Target, the AbiEi antitoxin C-terminal domain-containing protein from Eubacteriales (possibly a single domain of it): MLYEYLKGNYEPGEPIFSGDISISGLSEENLRYHLKRLTDDGILCRFEAGIYYFPRTDIFGEKMALTADTVVLHKYVRRRGKRVGYYSGYTLANRMGLSAQVPLTEEITSNYAPAQVRELTIKNRKYILRRPVVEVTDENVAVLQFLDCLKDLEKCAEEEPKVCGRILSGYAREHALTKSAVDRFLAMYPLKIYKAIYETGVGYVSAQGQGNI

Starting design, a 66-residue minibinder: PKELHNLYRQLVDVLRSENPDMAEAERLKSQIIAAAIRAGYAPVFGGKLPKTFKEIISVIEKADKQ

This is the structural model for those sequences.
């Protein structure tokens, strides 16, 4: 029952959060018991209390331990395949090319953040979790990342404002971000975002329906 | 405040247009200062009223940190 459920719903190396498991007729006590049994039998590996995974091996036959970064990704960024967050702050600035510095502490904005800001440590890796201005979805994540970069520009960017503007304009073209799409969220951000918009000269895609798009 | 967001958005739109209407930009700057005073900010920069877009933003950013 539990084994067949887990095998059918999780890939090797994918984190299994015990709190996400809901099986009709299985109590929390029995769930914990069966997870312990599967772990003792070597069918599952335990990352920490409440987090399990099926073992996975590399091409050399060596077991691949689940990492903190993978747990965080599956818990706060893309949960059971659904977009629930994104990397933000210095992490986003680095990934966008606005800064060459690779941050030691990963920053994440997530629907599952327990507070406006929370520091988290997993296996000696540090994370900062923040609540989003609106629920994060596949449809809005690009515009939210765009606005987060502008909001955090003065703090996180190392490039000159005009260079940042070119990079972010390229991002806007890639993701088809129109002025109206961006304007829908602007009032949810600090007023300093208007300084960043002006100084970068960042451009948007035309929203006109003349191409029937 | 929602009023300040709307005024700043309008000012940015004017300043970024191909042929900025500078009279409209100055009107919007005056409206932003008035709106900041109504919202309880003290829109002063170096002992003078702010005149540039950058100065106006700097005053409001400093007030927001209080």
């Amino acid at each position: 029952m539990l084994y067949e459920y887990l095998k059918g719903n999780y890939e090797p190396g994918e984190p299994i959060f015990s709190g996400d498991i809901s099986i009709s007729g299985l109590s929390e006590e029995n769930l914990r018991y069966h997870l312990k049994r599967l772990t003792d039998d070597g069918i599952l590996c335990r990352f920490e209390a409440g987090i399990y995974y099926f073992p996975r091996t590399d091409i050399f036959g060596e077991k691949m331990a689940l990492t903190a970064d993978t747990v965080v990704l599956h818990k706060y960024v893309r949960r059971r395949g659904k977009r629930v967050g994104y990397y933000s702050g210095y992490t986003l600035a680095n990934r966008m090319g606005l800064s060459a510095q690779v941050p030691l502490t990963e920053e994440i904005t997530s629907n599952y953040a327990p507070a406006q800001v929370r520091e988290l440590t997993i296996k000696n890796r540090k994370y900062i979790l923040r609540r989003p201005v609106v629920e994060v979805t596949d449809e809005n994540v690009a515009v939210l990342q765009f606005l987060d970069c502008l909001k955090d520009l003065e703090k996180c960017a190392e490039e000159e404002p005009k260079v940042c503007g070119r990079i972010l304009s390229g991002y806007a073209r890639e993701h088809a971000l129109t002025k109206s799409a961006v304007d829908r969220f602007l009032a949810m951000y600090p007023l300093k975002i208007y300084k960043a918009i002006y100084e970068t000269g960042v451009g948007y895609v035309s929203a006109q329906g003349q191409g029937n798009i | 405040p929602k009023e300040l967001h709307n005024l700043y958005r309008q000012l940015v739109d004017v300043l970024r247009s191909e042929n900025p209407d500078m009279a409209e930009a100055e009107r919007l700057k005056s409206q932003i200062i008035a709106a900041a005073i109504r919202a309880g900010y003290a829109p002063v920069f170096g002992g003078k009223l702010p005149k540039t877009f950058k100065e106006i933003i700097s005053v409001i950013e400093k007030a927001d940190k209080q």

The site is a largely helical surface running from target K179 to Y204, with E154 alongside. It combines hydrophobic and aromatic side chains (L191, Y194, I197, Y198) with lysines such as K192 and K195, and the binder meets it with helices 1 and 4. All structures here are computed models of the complex, and all outcomes are predictions drawn from them, not measurements. Each candidate carries a binder substitution and is compared with the baseline, the best design up to that point.

## Candidate 1: E61L

E61L is predicted to bind worse than the starting design. Binder E61, on helix 4, lies near target E154, and leucine would remove that pairing of negative charges. The candidate cannot be placed reliably on the target, however, so its contacts offer no explanation for the loss.

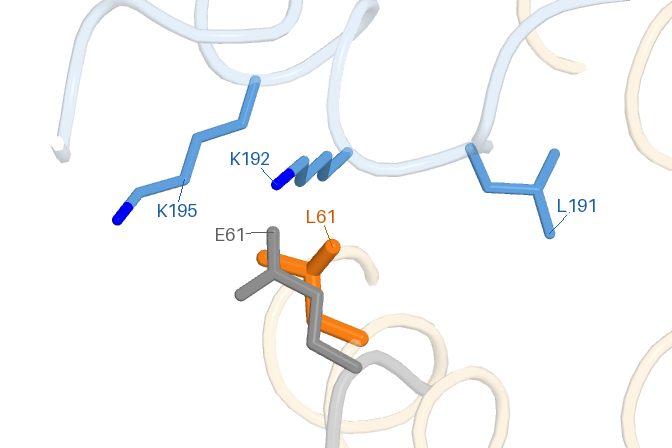
Binder substitution E61L, with the old side chain in gray, the new one in orange, and target L191, K192 and K195 in blue. Each close-up shows one of several predicted models, with close polar atoms joined by dashes; only those that persist from model to model count as bonds in the text.

## Candidate 2: E61K

Predicted affinity also decreases with E61K. Lysine could in principle turn repulsion from target E154 into attraction, but the modelled complex is too uncertain to show this. Since neither removing nor reversing the charge helps, the nearby like charge seems a poor guide to this position. E61 stays.

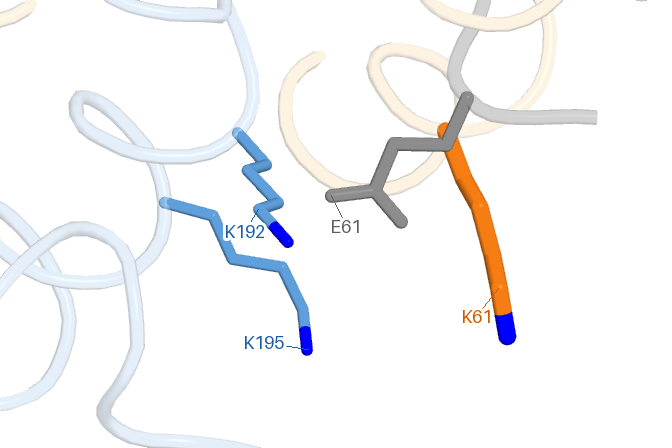
Binder substitution E61K with target K192 and K195.

## Candidate 3: I57F

I57F gives a predicted gain and becomes the baseline. On binder helix 4, isoleucine rests against target K195. Phenylalanine keeps that contact and also reaches target Y194 and Y198. The larger, flat ring probably fills the space between the tyrosines and the lysine's hydrocarbon stem more completely.

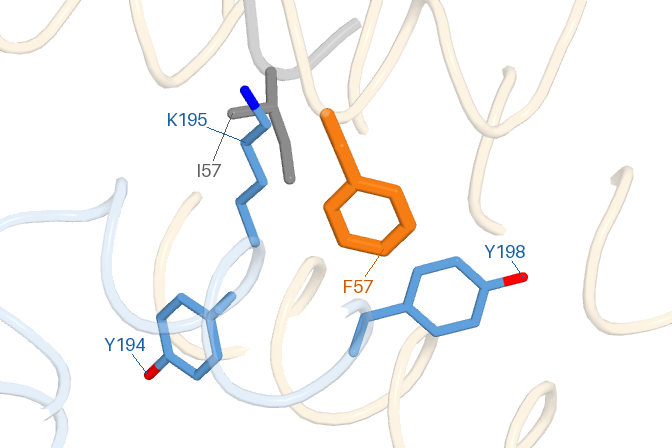
Binder substitution I57F beside target Y194, K195 and Y198.

## Candidate 4: V12F

V12F is predicted to be severely damaging and is not kept. Binder V12, on helix 1, sits against target Y194, whereas the phenylalanine variant has no dependable bound arrangement. A plausible reading is that the space suits a compact side chain and cannot accommodate a ring.

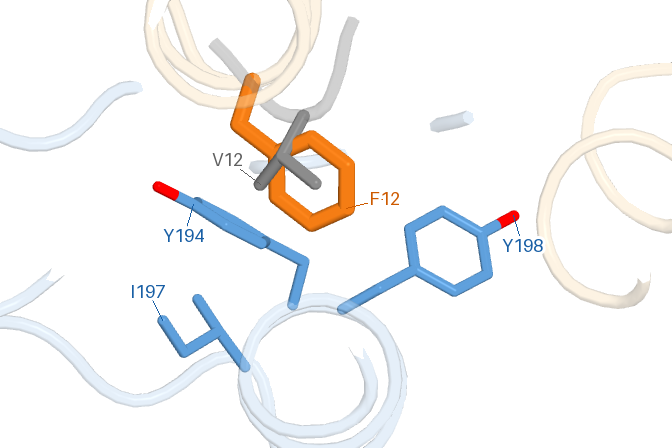
Binder substitution V12F with target Y194, I197 and Y198.

## Candidate 5: F57A

With F57A, predicted affinity decreases sharply. Alanine removes the ring that lies against target Y194, K195 and Y198, and the binder's placement becomes uncertain. A methyl group is presumably too small to span these residues, which suggests that F57 anchors helix 4. The baseline retains it.

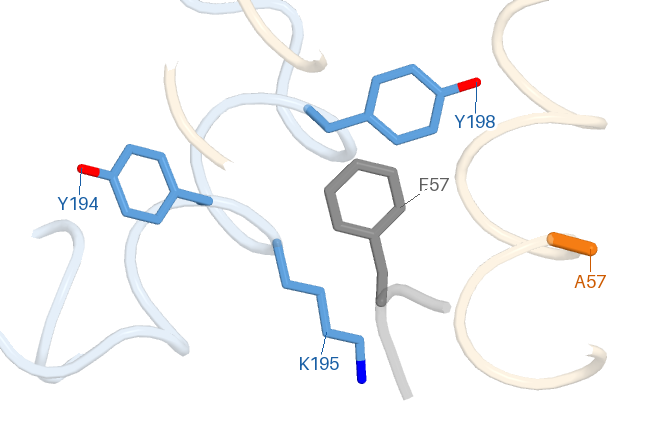
Binder substitution F57A, laid onto the earlier design's pose, with target Y194, K195 and Y198.

## Candidate 6: F57Y

F57Y brings a large predicted loss, so F57 again stays. Tyrosine adds only a hydroxyl to the ring that meets target Y194, K195 and Y198, yet no trustworthy complex results. The hydroxyl may be crowded, or buried without a hydrogen-bond partner. Together, the variants at position 57 suggest a need for both bulk and a nonpolar tip.

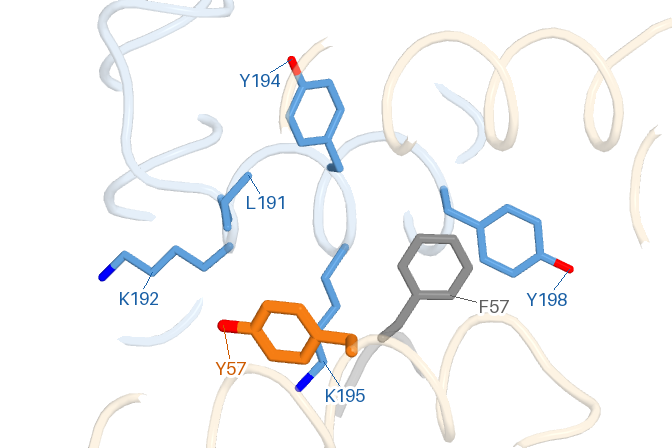
Binder substitution F57Y among target L191, K192, Y194, K195 and Y198.

## Candidate 7: D64L

D64L is predicted to bind worse and is set aside. In the baseline, binder D64 on helix 4 lies against target P190 and L191 and hydrogen-bonds to the backbone of L191 and K192. Leucine cannot form those bonds and merely touches K192. A hydrogen bond from the backbone of binder H5 to target Y194 also disappears. The aspartate probably caps exposed backbone amides at the start of the target helix, a role that hydrophobic contact cannot fill.

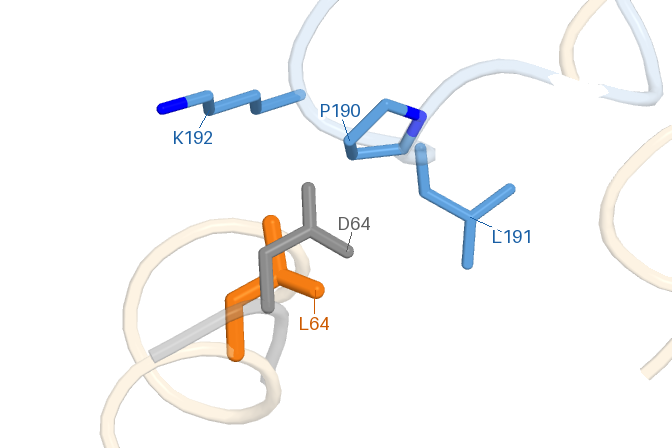
Binder substitution D64L with target P190, L191 and K192.

## Candidate 8: I60A

Predicted affinity increases with I60A, which joins I57F in the baseline. Isoleucine at this helix 4 position contacts target L191 and K192. Alanine keeps only L191, while binder E61 now settles against K192. The smaller side chain may let the helix seat more comfortably, although the contacts alone do not establish why it is favored.

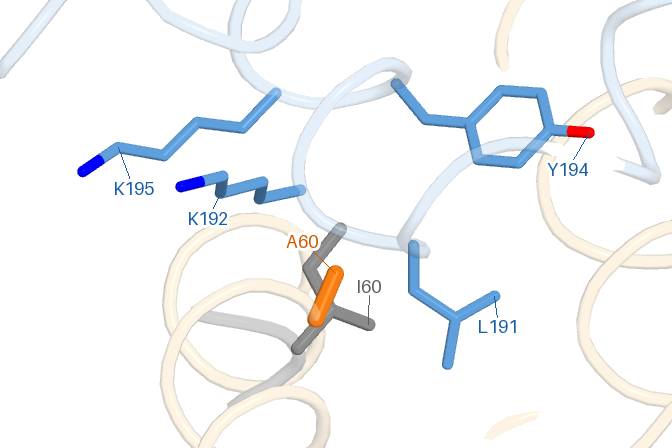
Binder substitution I60A near target L191, K192, Y194 and K195.

## Candidate 9: A63I

A63I is predicted to be advantageous and is carried forward with I57F/I60A. Binder A63, on helix 4, only grazes target L191, whereas isoleucine makes firm contact with it. Binder Y8 also regains the contact with L191 that it has in the starting design. The gain likely comes from enclosing this hydrophobic leucine more fully between helices 1 and 4.

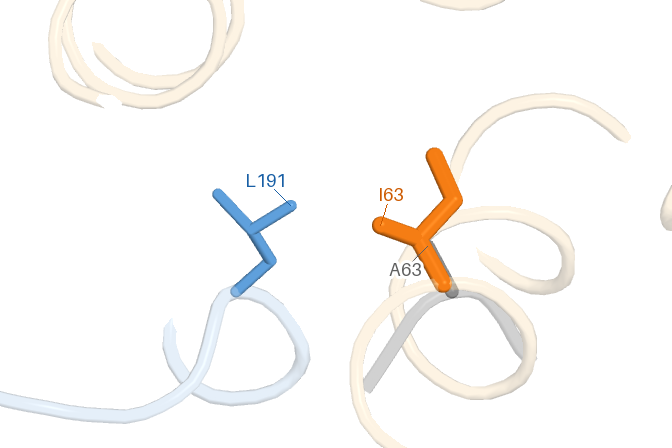
Binder substitution A63I beside target L191.

## Candidate 10: S30Q

S30Q leaves predicted affinity essentially unchanged, and the baseline stands. Position 30 is on binder helix 2, where neither serine nor glutamine makes lasting contact with the target. A neutral result fits an exchange of polar residues away from the interface.

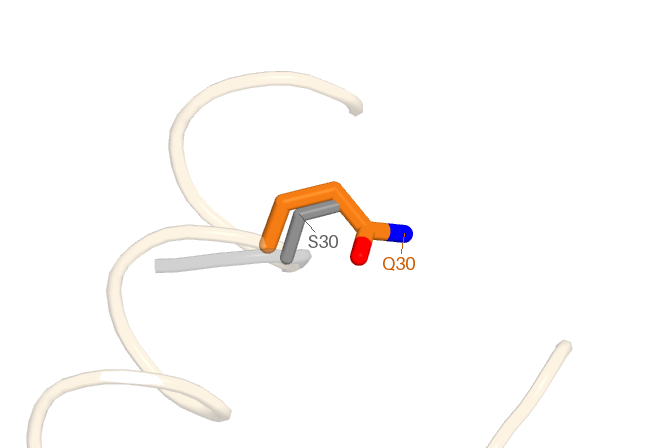
Binder substitution S30Q, with no target residue close enough to be drawn.

## Candidate 11: R16L

R16L is predicted to be tolerated, with no clear gain, and is not adopted. Binder R16, on helix 1, lies along target I197 and Y204 and hydrogen-bonds to the backbone of V202. Leucine instead contacts I197, Y198 and G201, and binder R9 picks up a contact with target D183. The new packing may offset the lost bond, or the position may simply contribute little.

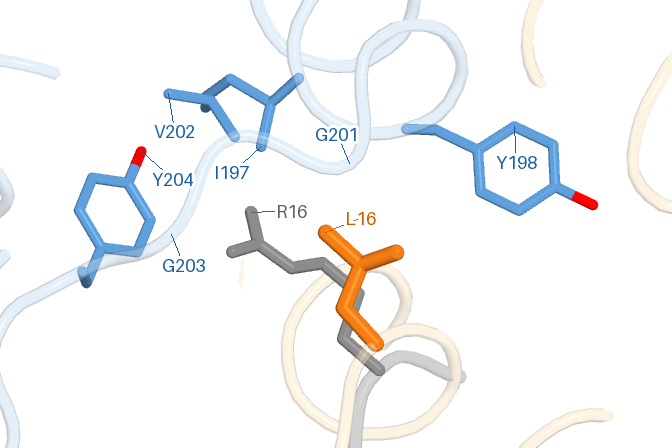
Binder substitution R16L with target I197, Y198 and G201 through Y204.

## Candidate 12: H5F

H5F is predicted to bind far worse than the baseline, which keeps H5. This helix 1 histidine nestles against target A187, L191 and Y194, and hydrogen-bonds to Y194 and the backbone of Y189. Phenylalanine retains only the L191 contact, and binder L4 loses its own contact with that leucine. Both rings are aromatic, but phenylalanine is larger and lacks the nitrogens that donate and accept hydrogen bonds, which probably accounts for the difference.

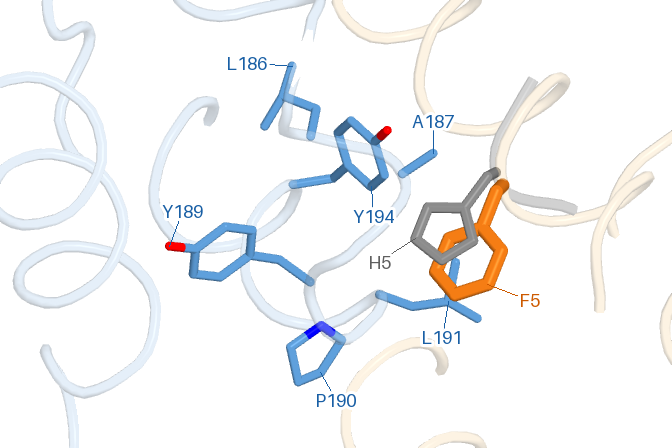
Binder substitution H5F among target L186, A187, Y189, P190, L191 and Y194.

## Candidate 13: S58D

S58D is predicted to bind about as well as the baseline and is not retained. Serine at this helix 4 position only brushes target K195. Aspartate forms a salt bridge with that lysine but also comes near the negative charge of target E199, so attraction and repulsion may roughly cancel.

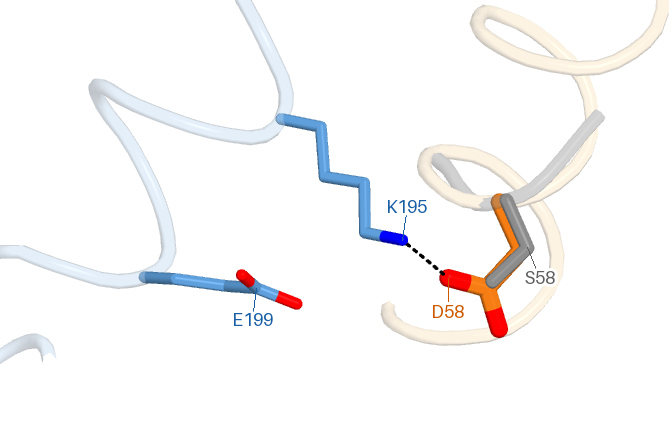
Binder substitution S58D with target K195 and E199.

## Candidate 14: D64L

D64L, now made on the I57F/I60A/A63I baseline, causes a large predicted loss, and D64 stays. The aspartate's contacts with target P190 and L191 vanish, along with its hydrogen bonds to the L191 and K192 backbone. This time leucine finds no stable partner, which may explain why the penalty exceeds that of candidate 7. New packing between binder E61 and target K195 evidently does not compensate.

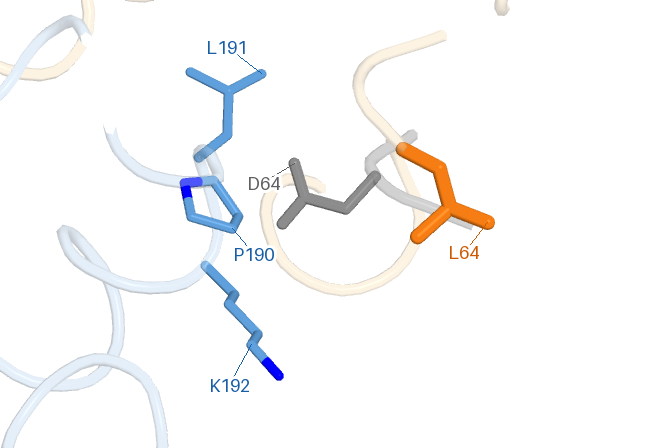
Binder substitution D64L alongside target P190, L191 and K192.

## Candidate 15: R16D

R16D makes no appreciable difference to predicted affinity, so the baseline is unchanged. Aspartate gives up arginine's contact with target Y204 and its hydrogen bond to the V202 backbone, and only skims I197, Y198 and G201. Binder D13 also no longer sits near the like charge of target D183, which may offer some relief. Since arginine, leucine and aspartate fare alike, the simpler inference is that position 16 matters little.

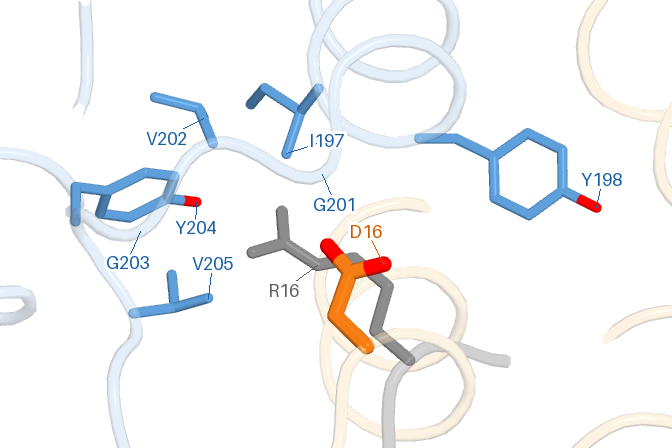
Binder substitution R16D with target I197, Y198 and G201 through V205.

## Final design and target preferences

The best design overall is I57F/I60A/A63I. It has a confidently modelled interface and is predicted to bind far better than the starting design.

Final sequence: PKELHNLYRQLVDVLRSENPDMAEAERLKSQIIAAAIRAGYAPVFGGKLPKTFKEIFSVAEKIDKQ

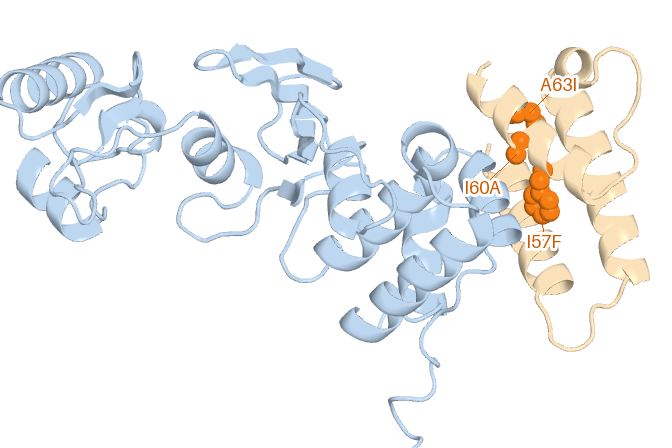
The final complex, with the target in pale blue, the binder in pale orange, and side chains that differ from the start as orange spheres.

The predictions favor a binder that covers target L191, Y194 and Y198 with nonpolar side chains of well-matched size. On binder helix 4, this means phenylalanine at 57, a small alanine at 60 and a larger isoleucine at 63. On helix 1, it means a compact valine at 12. Binder L4, Y8 and L15 also line this surface, though no candidate tests them. The favored polar anchors are binder H5 and D64, which both hydrogen-bond to the target backbone between Y189 and K192, and glutamate is preferred at 61.

Binder positions 16, 30 and 58 accept the substitutions tried without predicted benefit, even where a salt bridge forms. The predictions argue against shrinking F57 or adding a hydroxyl to it, placing a bulky ring at 12, exchanging E61 for leucine or lysine, and replacing H5 or D64 with a hydrophobic side chain that cannot make their hydrogen bonds.